Mutations in a minibinder against a Spirochaetia nucleoside 2-deoxyribosyltransferase

The target was nucleoside 2-deoxyribosyltransferase from Spirochaetia.

Target sequence: MKQVYLAGPQVFLPDAQAYFARAKQICKQYSLNAVCPFDGNPSEEIGLQKARWIFENNCRLIDASDLIIADLTQFRGALVDDGTSFEIGYAFHSGKTIYGFAKLLRPLLQMVPRKIATKPHASGYEIDQDGFLVNEDFGNSVNLMIEMAIYGSGGKLVEGNLEILLDRIRAEN

Starting binder sequence: MSEEEREALKEAFSGLKSISDFRNFFYFSELADGELFEYFYDYYYEAEELDQEKVMELLEEYFEEYEN

Here is the predicted structure of the unmutated complex.
Amino acid sequence: MKQVYLAGPQVFLPDAQAYFARAKQICKQYSLNAVCPFDGNPSEEIGLQKARWIFENNCRLIDASDLIIADLTQFRGALVDDGTSFEIGYAFHSGKTIYGFAKLLRPLLQMVPRKIATKPHASGYEIDQDGFLVNEDFGNSVNLMIEMAIYGSGGKLVEGNLEILLDRIRAEN
Amino acid sequence: MSEEEREALKEAFSGLKSISDFRNFFYFSELADGELFEYFYDYYYEAEELDQEKVMELLEEYFEEYEN
Repeated sequence: MKQVYLAGPQVFLPDAQAYFARAKQICKQYSLNAVCPFDGNPSEEIGLQKARWIFENNCRLIDASDLIIADLTQFRGALVDDGTSFEIGYAFHSGKTIYGFAKLLRPLLQMVPRKIATKPHASGYEIDQDGFLVNEDFGNSVNLMIEMAIYGSGGKLVEGNLEILLDRIRAEN
Repeated sequence: MSEEEREALKEAFSGLKSISDFRNFFYFSELADGELFEYFYDYYYEAEELDQEKVMELLEEYFEEYEN
């Protein structure tokens, strides 16, 4: 049975344990052994030493996995969760197949203004209130480093949720 | 959208009892595609509590505006 690491911002839900328990059950129905950031023997350390242990443990879980599935839905703003983005980069360098899903996939030019205030700028792009252009216009729906890592790994990016992605993967095999 | 898919959505939404149930629908249901999420996008991010009457009203409007 292949092992999959589940990445995404759901670690920040009040009932994250319930979410991942359900997600693992769904993965098992597709013959996948899912692991998540909470798995392993938790450290009793506190502060930054606990953060280091979590980082190292999650890297070990990724190393032991055959593939990664990441939730790339906008988190705390217009973009992908930064912890998830790091895990994708780590997995890509380690040669893992990476799949992603997001509740909504539209070009970043459309997605960013859904979450943050922008206005027209002389460049022809929108500009945000911090003075940054919304100008990533290559047709990608998430940041190009993330989206290209997914495709370069042999995976895919699917609109929907975990089960919709797993159905898509199964239909193609 | 088939009549069967429309009825499945009505049944699913009529069964929601909390905003947590509403969010979990989008996390797990095979019915929660991107067009449906896009129609409910503002409600999803703005609602603090489930308003069952409002959710069903939005769903009926979705059927009329985006489906046959």

All structures and outcomes below were predicted by computation, and none was measured in an experiment.

1. The binder mutation E30P strengthened the modelled interaction. E30, in a loop, had packed against target E163, with its negative charge close to both that residue and target D167. Proline only grazed target E163 and I164, so the gain probably came from relieving repulsion, perhaps helped by a stiffer loop. This candidate became the parent sequence.

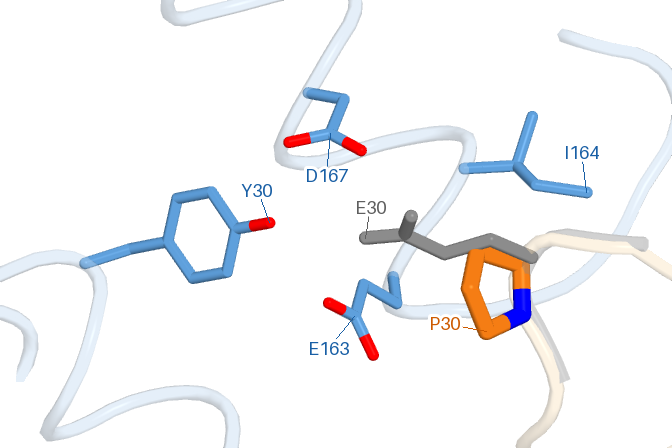
E30P near target E163, I164 and D167, with the old side chain in gray, the new one in orange and target residues in blue. These views use one predicted model apiece and draw its polar contacts as dashes; a bond that most other predictions lack is treated as absent in the text.

2. With Y41E, the modelled interaction became weaker. Y41, in the binder's third helix, had hydrogen-bonded to target Q74 and packed against target L104 and R114. Glutamate instead formed salt bridges with target R114 and K115, while binder E38 and Y45, respectively, stopped packing against those two residues. The new charge pairs apparently did not repay these losses, and the mutation was dropped.

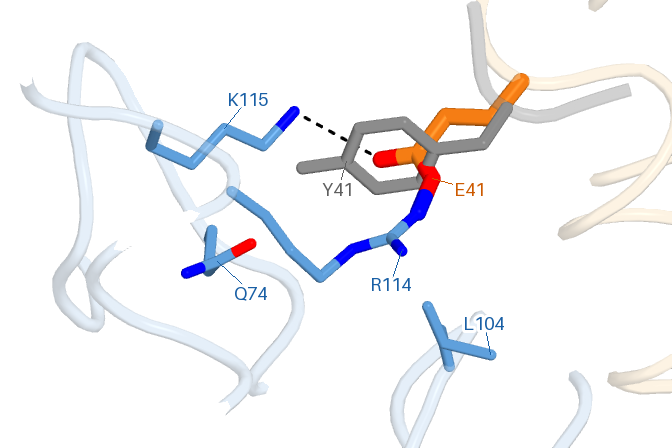
Y41E with target Q74, L104, R114 and K115.

3. A32L weakened the modelled interaction. Alanine in this binder loop had lightly touched target G160, N161 and I164, whereas leucine packed against the first two. Binder G34 gained a backbone hydrogen bond to target E159, but binder Y44 lost its packing on target K103. These mixed changes did not clearly explain the decline. The parent sequence was kept.

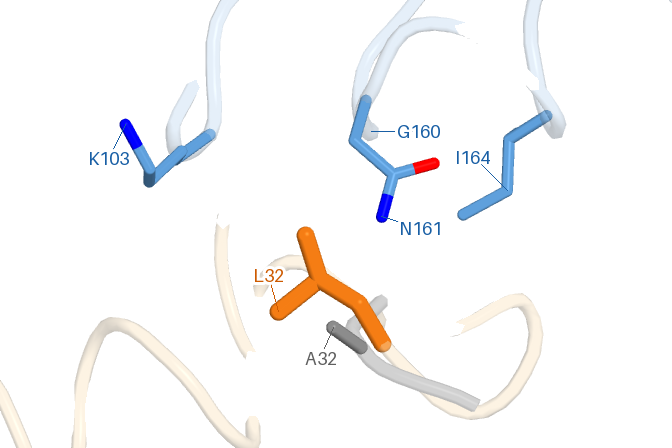
A32L with target K103, G160, N161 and I164.

4. L9I/N24V/Y41E made the modelled interaction much weaker. Binder position 9, in the first helix, made no lasting contact with either side chain, and V24, in the second, only brushed target R22. E41 again traded the tyrosine's contacts for salt bridges to target R114 and K115. Binder F28 gained packing on target A23, but binder F26, F37 and Y45 lost theirs on target K103, L104 and K115, respectively. That wider loss may explain a steeper fall than with Y41E alone. Nothing was carried forward.

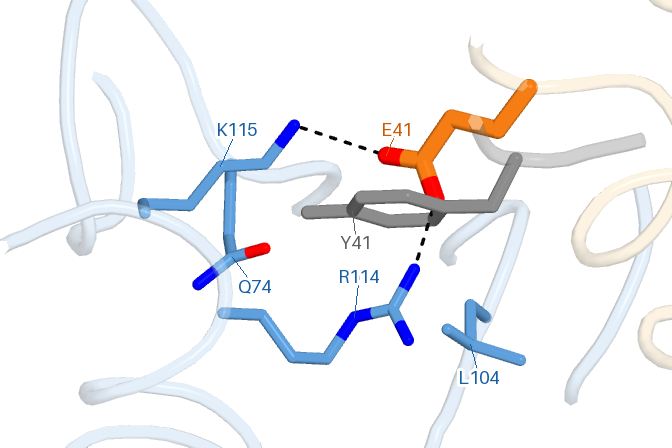
Y41E beside target Q74, L104, R114 and K115.

5. The candidate carrying F26Q/F28D/Y45F had a far weaker modelled interaction and could not be placed reliably on the target. In the binder's second helix, F26 had packed on target K103 and made a backbone hydrogen bond to target N161, while F28 had lain against target Y19, R22 and I26. Binder Y45 had packed on target K115. Replacing two rings with polar groups plausibly removed important packing, although no mutation could be blamed individually. The parent sequence stood.

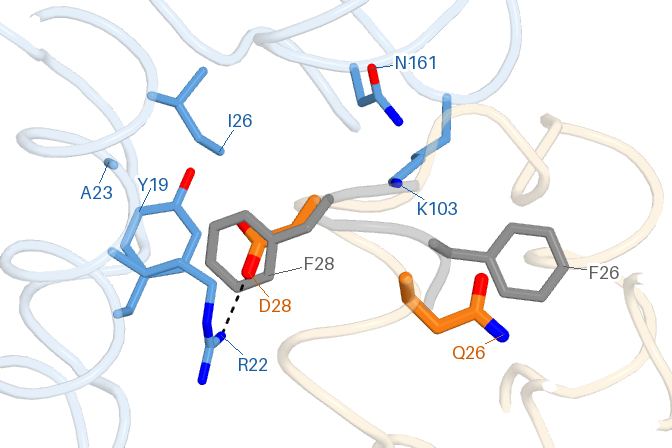
F28D and F26Q with target Y19, R22, I26, K103 and N161.

6. D33R/F37L/Y41G sharply weakened the modelled interaction, leaving the binder's position uncertain. Loop residue D33 had only grazed target I164, but F37 had packed on target K103 and L104, and Y41 had engaged target Q74, L104 and R114. Shrinking both aromatic residues probably stripped this face of the third helix, and glycine may also have destabilized it. The candidate was discarded.

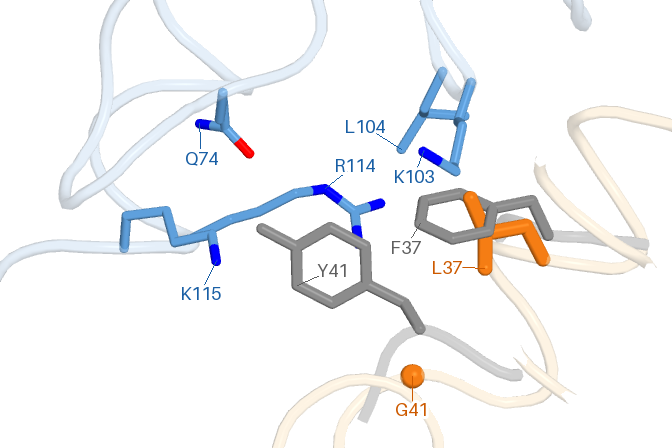
Y41G and F37L laid onto the parent sequence's pose, with target Q74, K103, L104 and R114.

7. After F25N/Y27M/D33W, the modelled interaction was much weaker, with no dependable binding arrangement. Binder F25 and D33 had made only glancing contact with target N161 and I164, respectively, whereas binder Y27 had packed against target L13, Y19 and K103. Lost aromatic packing, disturbed folding or a bulky tryptophan in the loop could each have contributed. None of the mutations was retained.

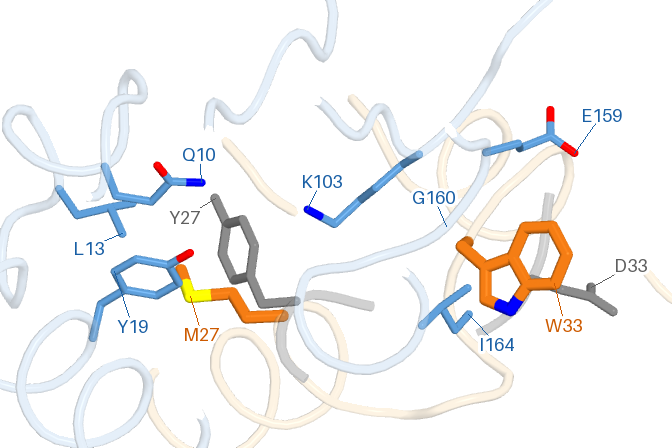
Y27M and D33W with target L13, Y19, K103 and I164.

8. F37M weakened the modelled interaction greatly, and the binder no longer settled convincingly on the target. The phenylalanine had packed against target L104 and K103, whose long aliphatic stem can support a ring. Methionine is also hydrophobic, so this single mutation suggested that the site needed the ring's flat, rigid shape. F37 was kept.

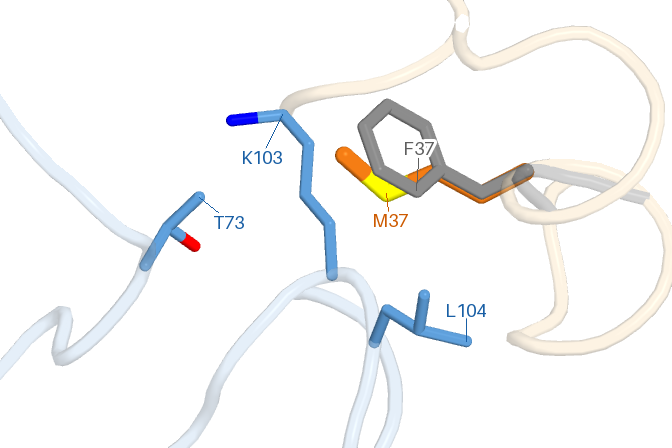
F37M laid onto the parent sequence's pose, with target T73, K103 and L104.

9. P30D/D33S/E48D, all in binder loops, gave a weaker modelled interaction. P30 had brushed target E163 and I164, and D30 brushed only the latter. S33 lost the aspartate's faint contact with target I164, and position 48 had no persistent contact before or after. Returning an acid to position 30 may have been unfavorable, as the first candidate suggested, but the contacts did not establish this. The parent sequence was unchanged.

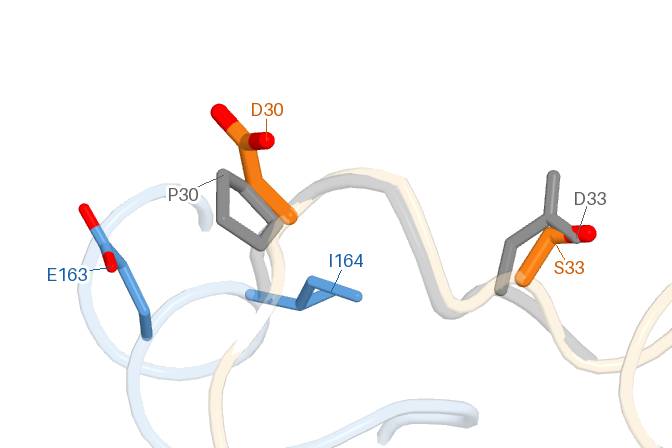
P30D and D33S near target E163 and I164.

10. With G34I, the modelled interaction weakened severely and no trustworthy placement emerged. G34, in the binder's third helix, had sat just within reach of target K103, L104, R106 and E159. A branched side chain probably did not fit where the backbone approached the target so closely. Glycine was retained.

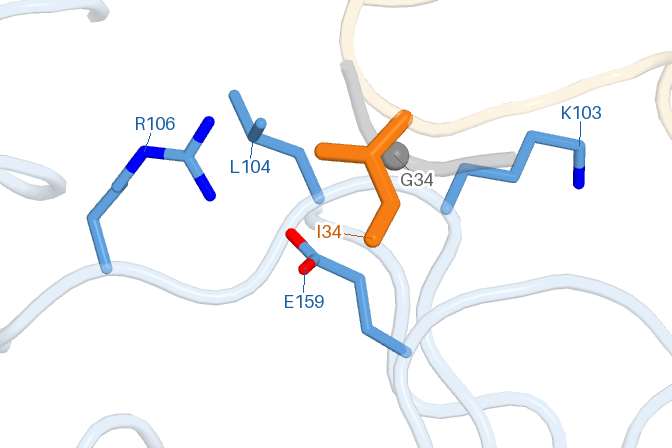
G34I with target K103, L104, R106 and E159.

11. Y27D/A32L/Y41E made the modelled interaction stronger. Binder Y27 had packed on target L13, Y19 and K103; aspartate kept the Y19 contact and formed a salt bridge with K103. Binder L32 packed on target K103, G160 and N161, and binder E41 paired with target R114 and K115. Binder F28 gained packing on target A23, and binder G34 a backbone hydrogen bond to target E159, while binder F37, E38 and Y44 lost packing on target L104, R114 and K103, respectively. A32L and Y41E had each been unfavorable alone, so their effects seemed to depend on context, perhaps on D27 and L32 jointly engaging target K103. Y27D was not tested alone. All three entered the new parent sequence.

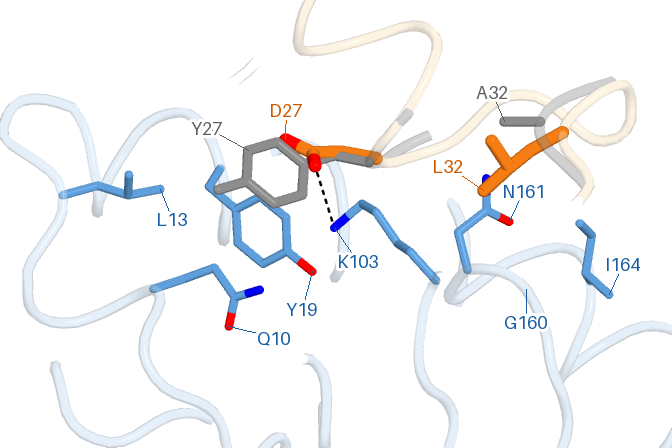
Y27D and A32L with target L13, Y19, K103, G160 and N161.

12. L9I/N24V/E35N left the modelled interaction essentially unchanged. Binder position 9 still made no lasting contact. Two light touches became closer contacts: binder V24 packed on target R22, and N35, in the third helix, hydrogen-bonded to target R106. The backbone bond from binder G34 to target E159 disappeared, however, possibly offsetting them. The mutations were not adopted.

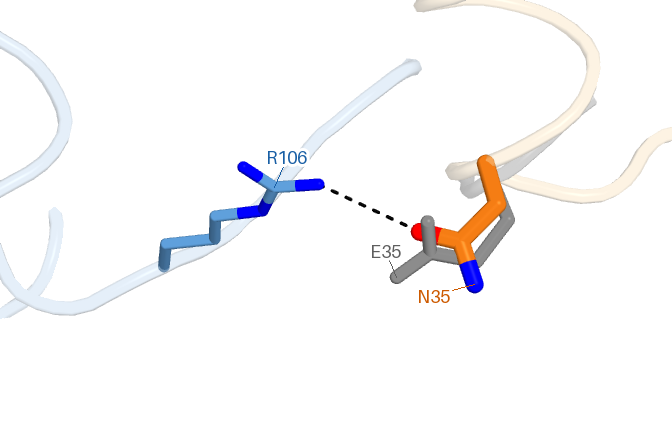
E35N beside target R106.

13. F26W/F28Y/D33N produced a far weaker modelled interaction. Binder W26 kept the backbone bond to target N161 and added packing on target K103. Binder Y28 preserved the packing on target Y19, R22, A23 and I26 and hydrogen-bonded to the Y19 backbone. Binder N33 grazed target E159 as well as K103, and binder L32 exchanged packing on target N161 for I164. The contacts offered no clear reason for so large a decline. The parent sequence remained.

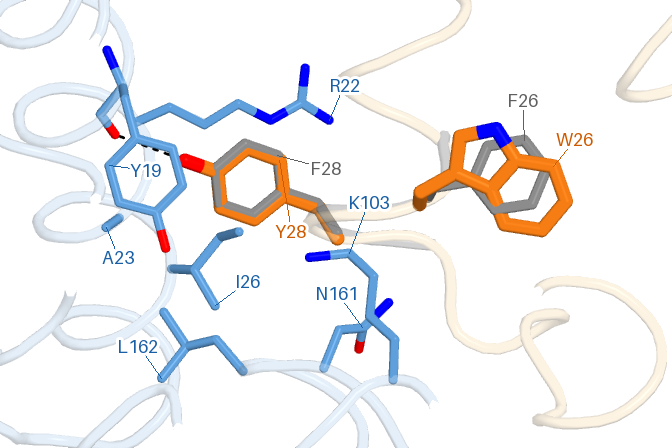
F28Y and F26W with target Y19, R22, A23, I26, K103 and N161.

14. Under F28Q, the modelled interaction became much weaker. Glutamine still packed on target Y19, R22 and I26 and hydrogen-bonded to R22 and the Y19 backbone, but no longer packed on A23. Binder S20 gained a hydrogen bond to target D15, and binder P30 packed on target E163. The new bonds apparently could not replace a nonpolar ring against this target helix, consistent with the candidates containing F28D and F28Y. F28 was kept.

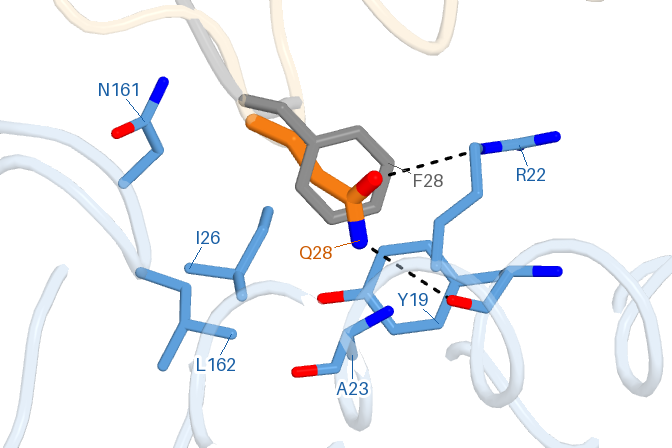
F28Q with target Y19, R22, A23 and I26.

15. N24V/E35N/K54E made no appreciable difference to the modelled interaction. Binder V24 again packed on target R22 and binder N35 hydrogen-bonded to target R106, while position 54, in the fourth helix, had no steady contact with either charge. No loss of the G34 bond appeared this time, suggesting that the two added contacts were simply worth little. The parent sequence was retained.

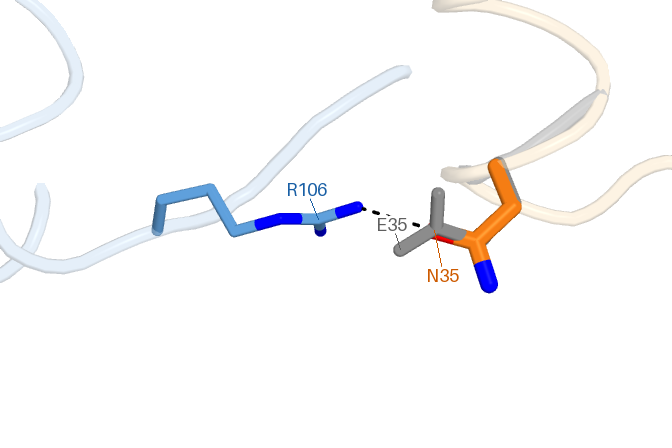
E35N next to target R106.

The best design was candidate 11, which carried Y27D/E30P/A32L/Y41E relative to the start. Its interface was confidently predicted, and its modelled interaction was far stronger than that of the starting binder.

Final binder sequence: MSEEEREALKEAFSGLKSISDFRNFFDFSPLLDGELFEYFEDYYYEAEELDQEKVMELLEEYFEEYEN

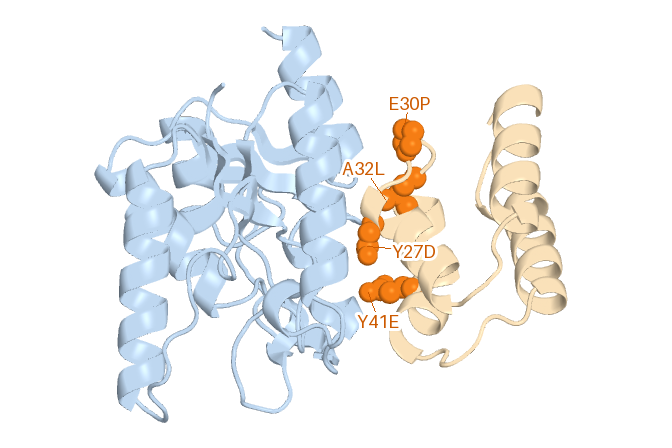
The final complex, with the target in pale blue, the binder in pale orange and side chains that differ from the start as orange spheres.

Overall, the predictions favored phenylalanine at binder position 28, against target Y19, R22, A23 and I26, and at position 37, against target K103, with glycine at 34 near target E159. Backbone hydrogen bonds from binder F26 and S29 held target N161. Acidic residues suited the target's basic side chains: binder D27 paired with K103, binder E38 with R106 and R114, and binder E41 with R114 and K115. However, E41 and the loop-packing L32 were favored only in the combination that included D27. Near acidic target E163 and D167, uncharged proline was preferred at binder position 30. The predictions argued against an acid there, a polar side chain at 28, methionine at 37 and bulk at 34, and showed no clear reward for the added contacts at 24 and 35.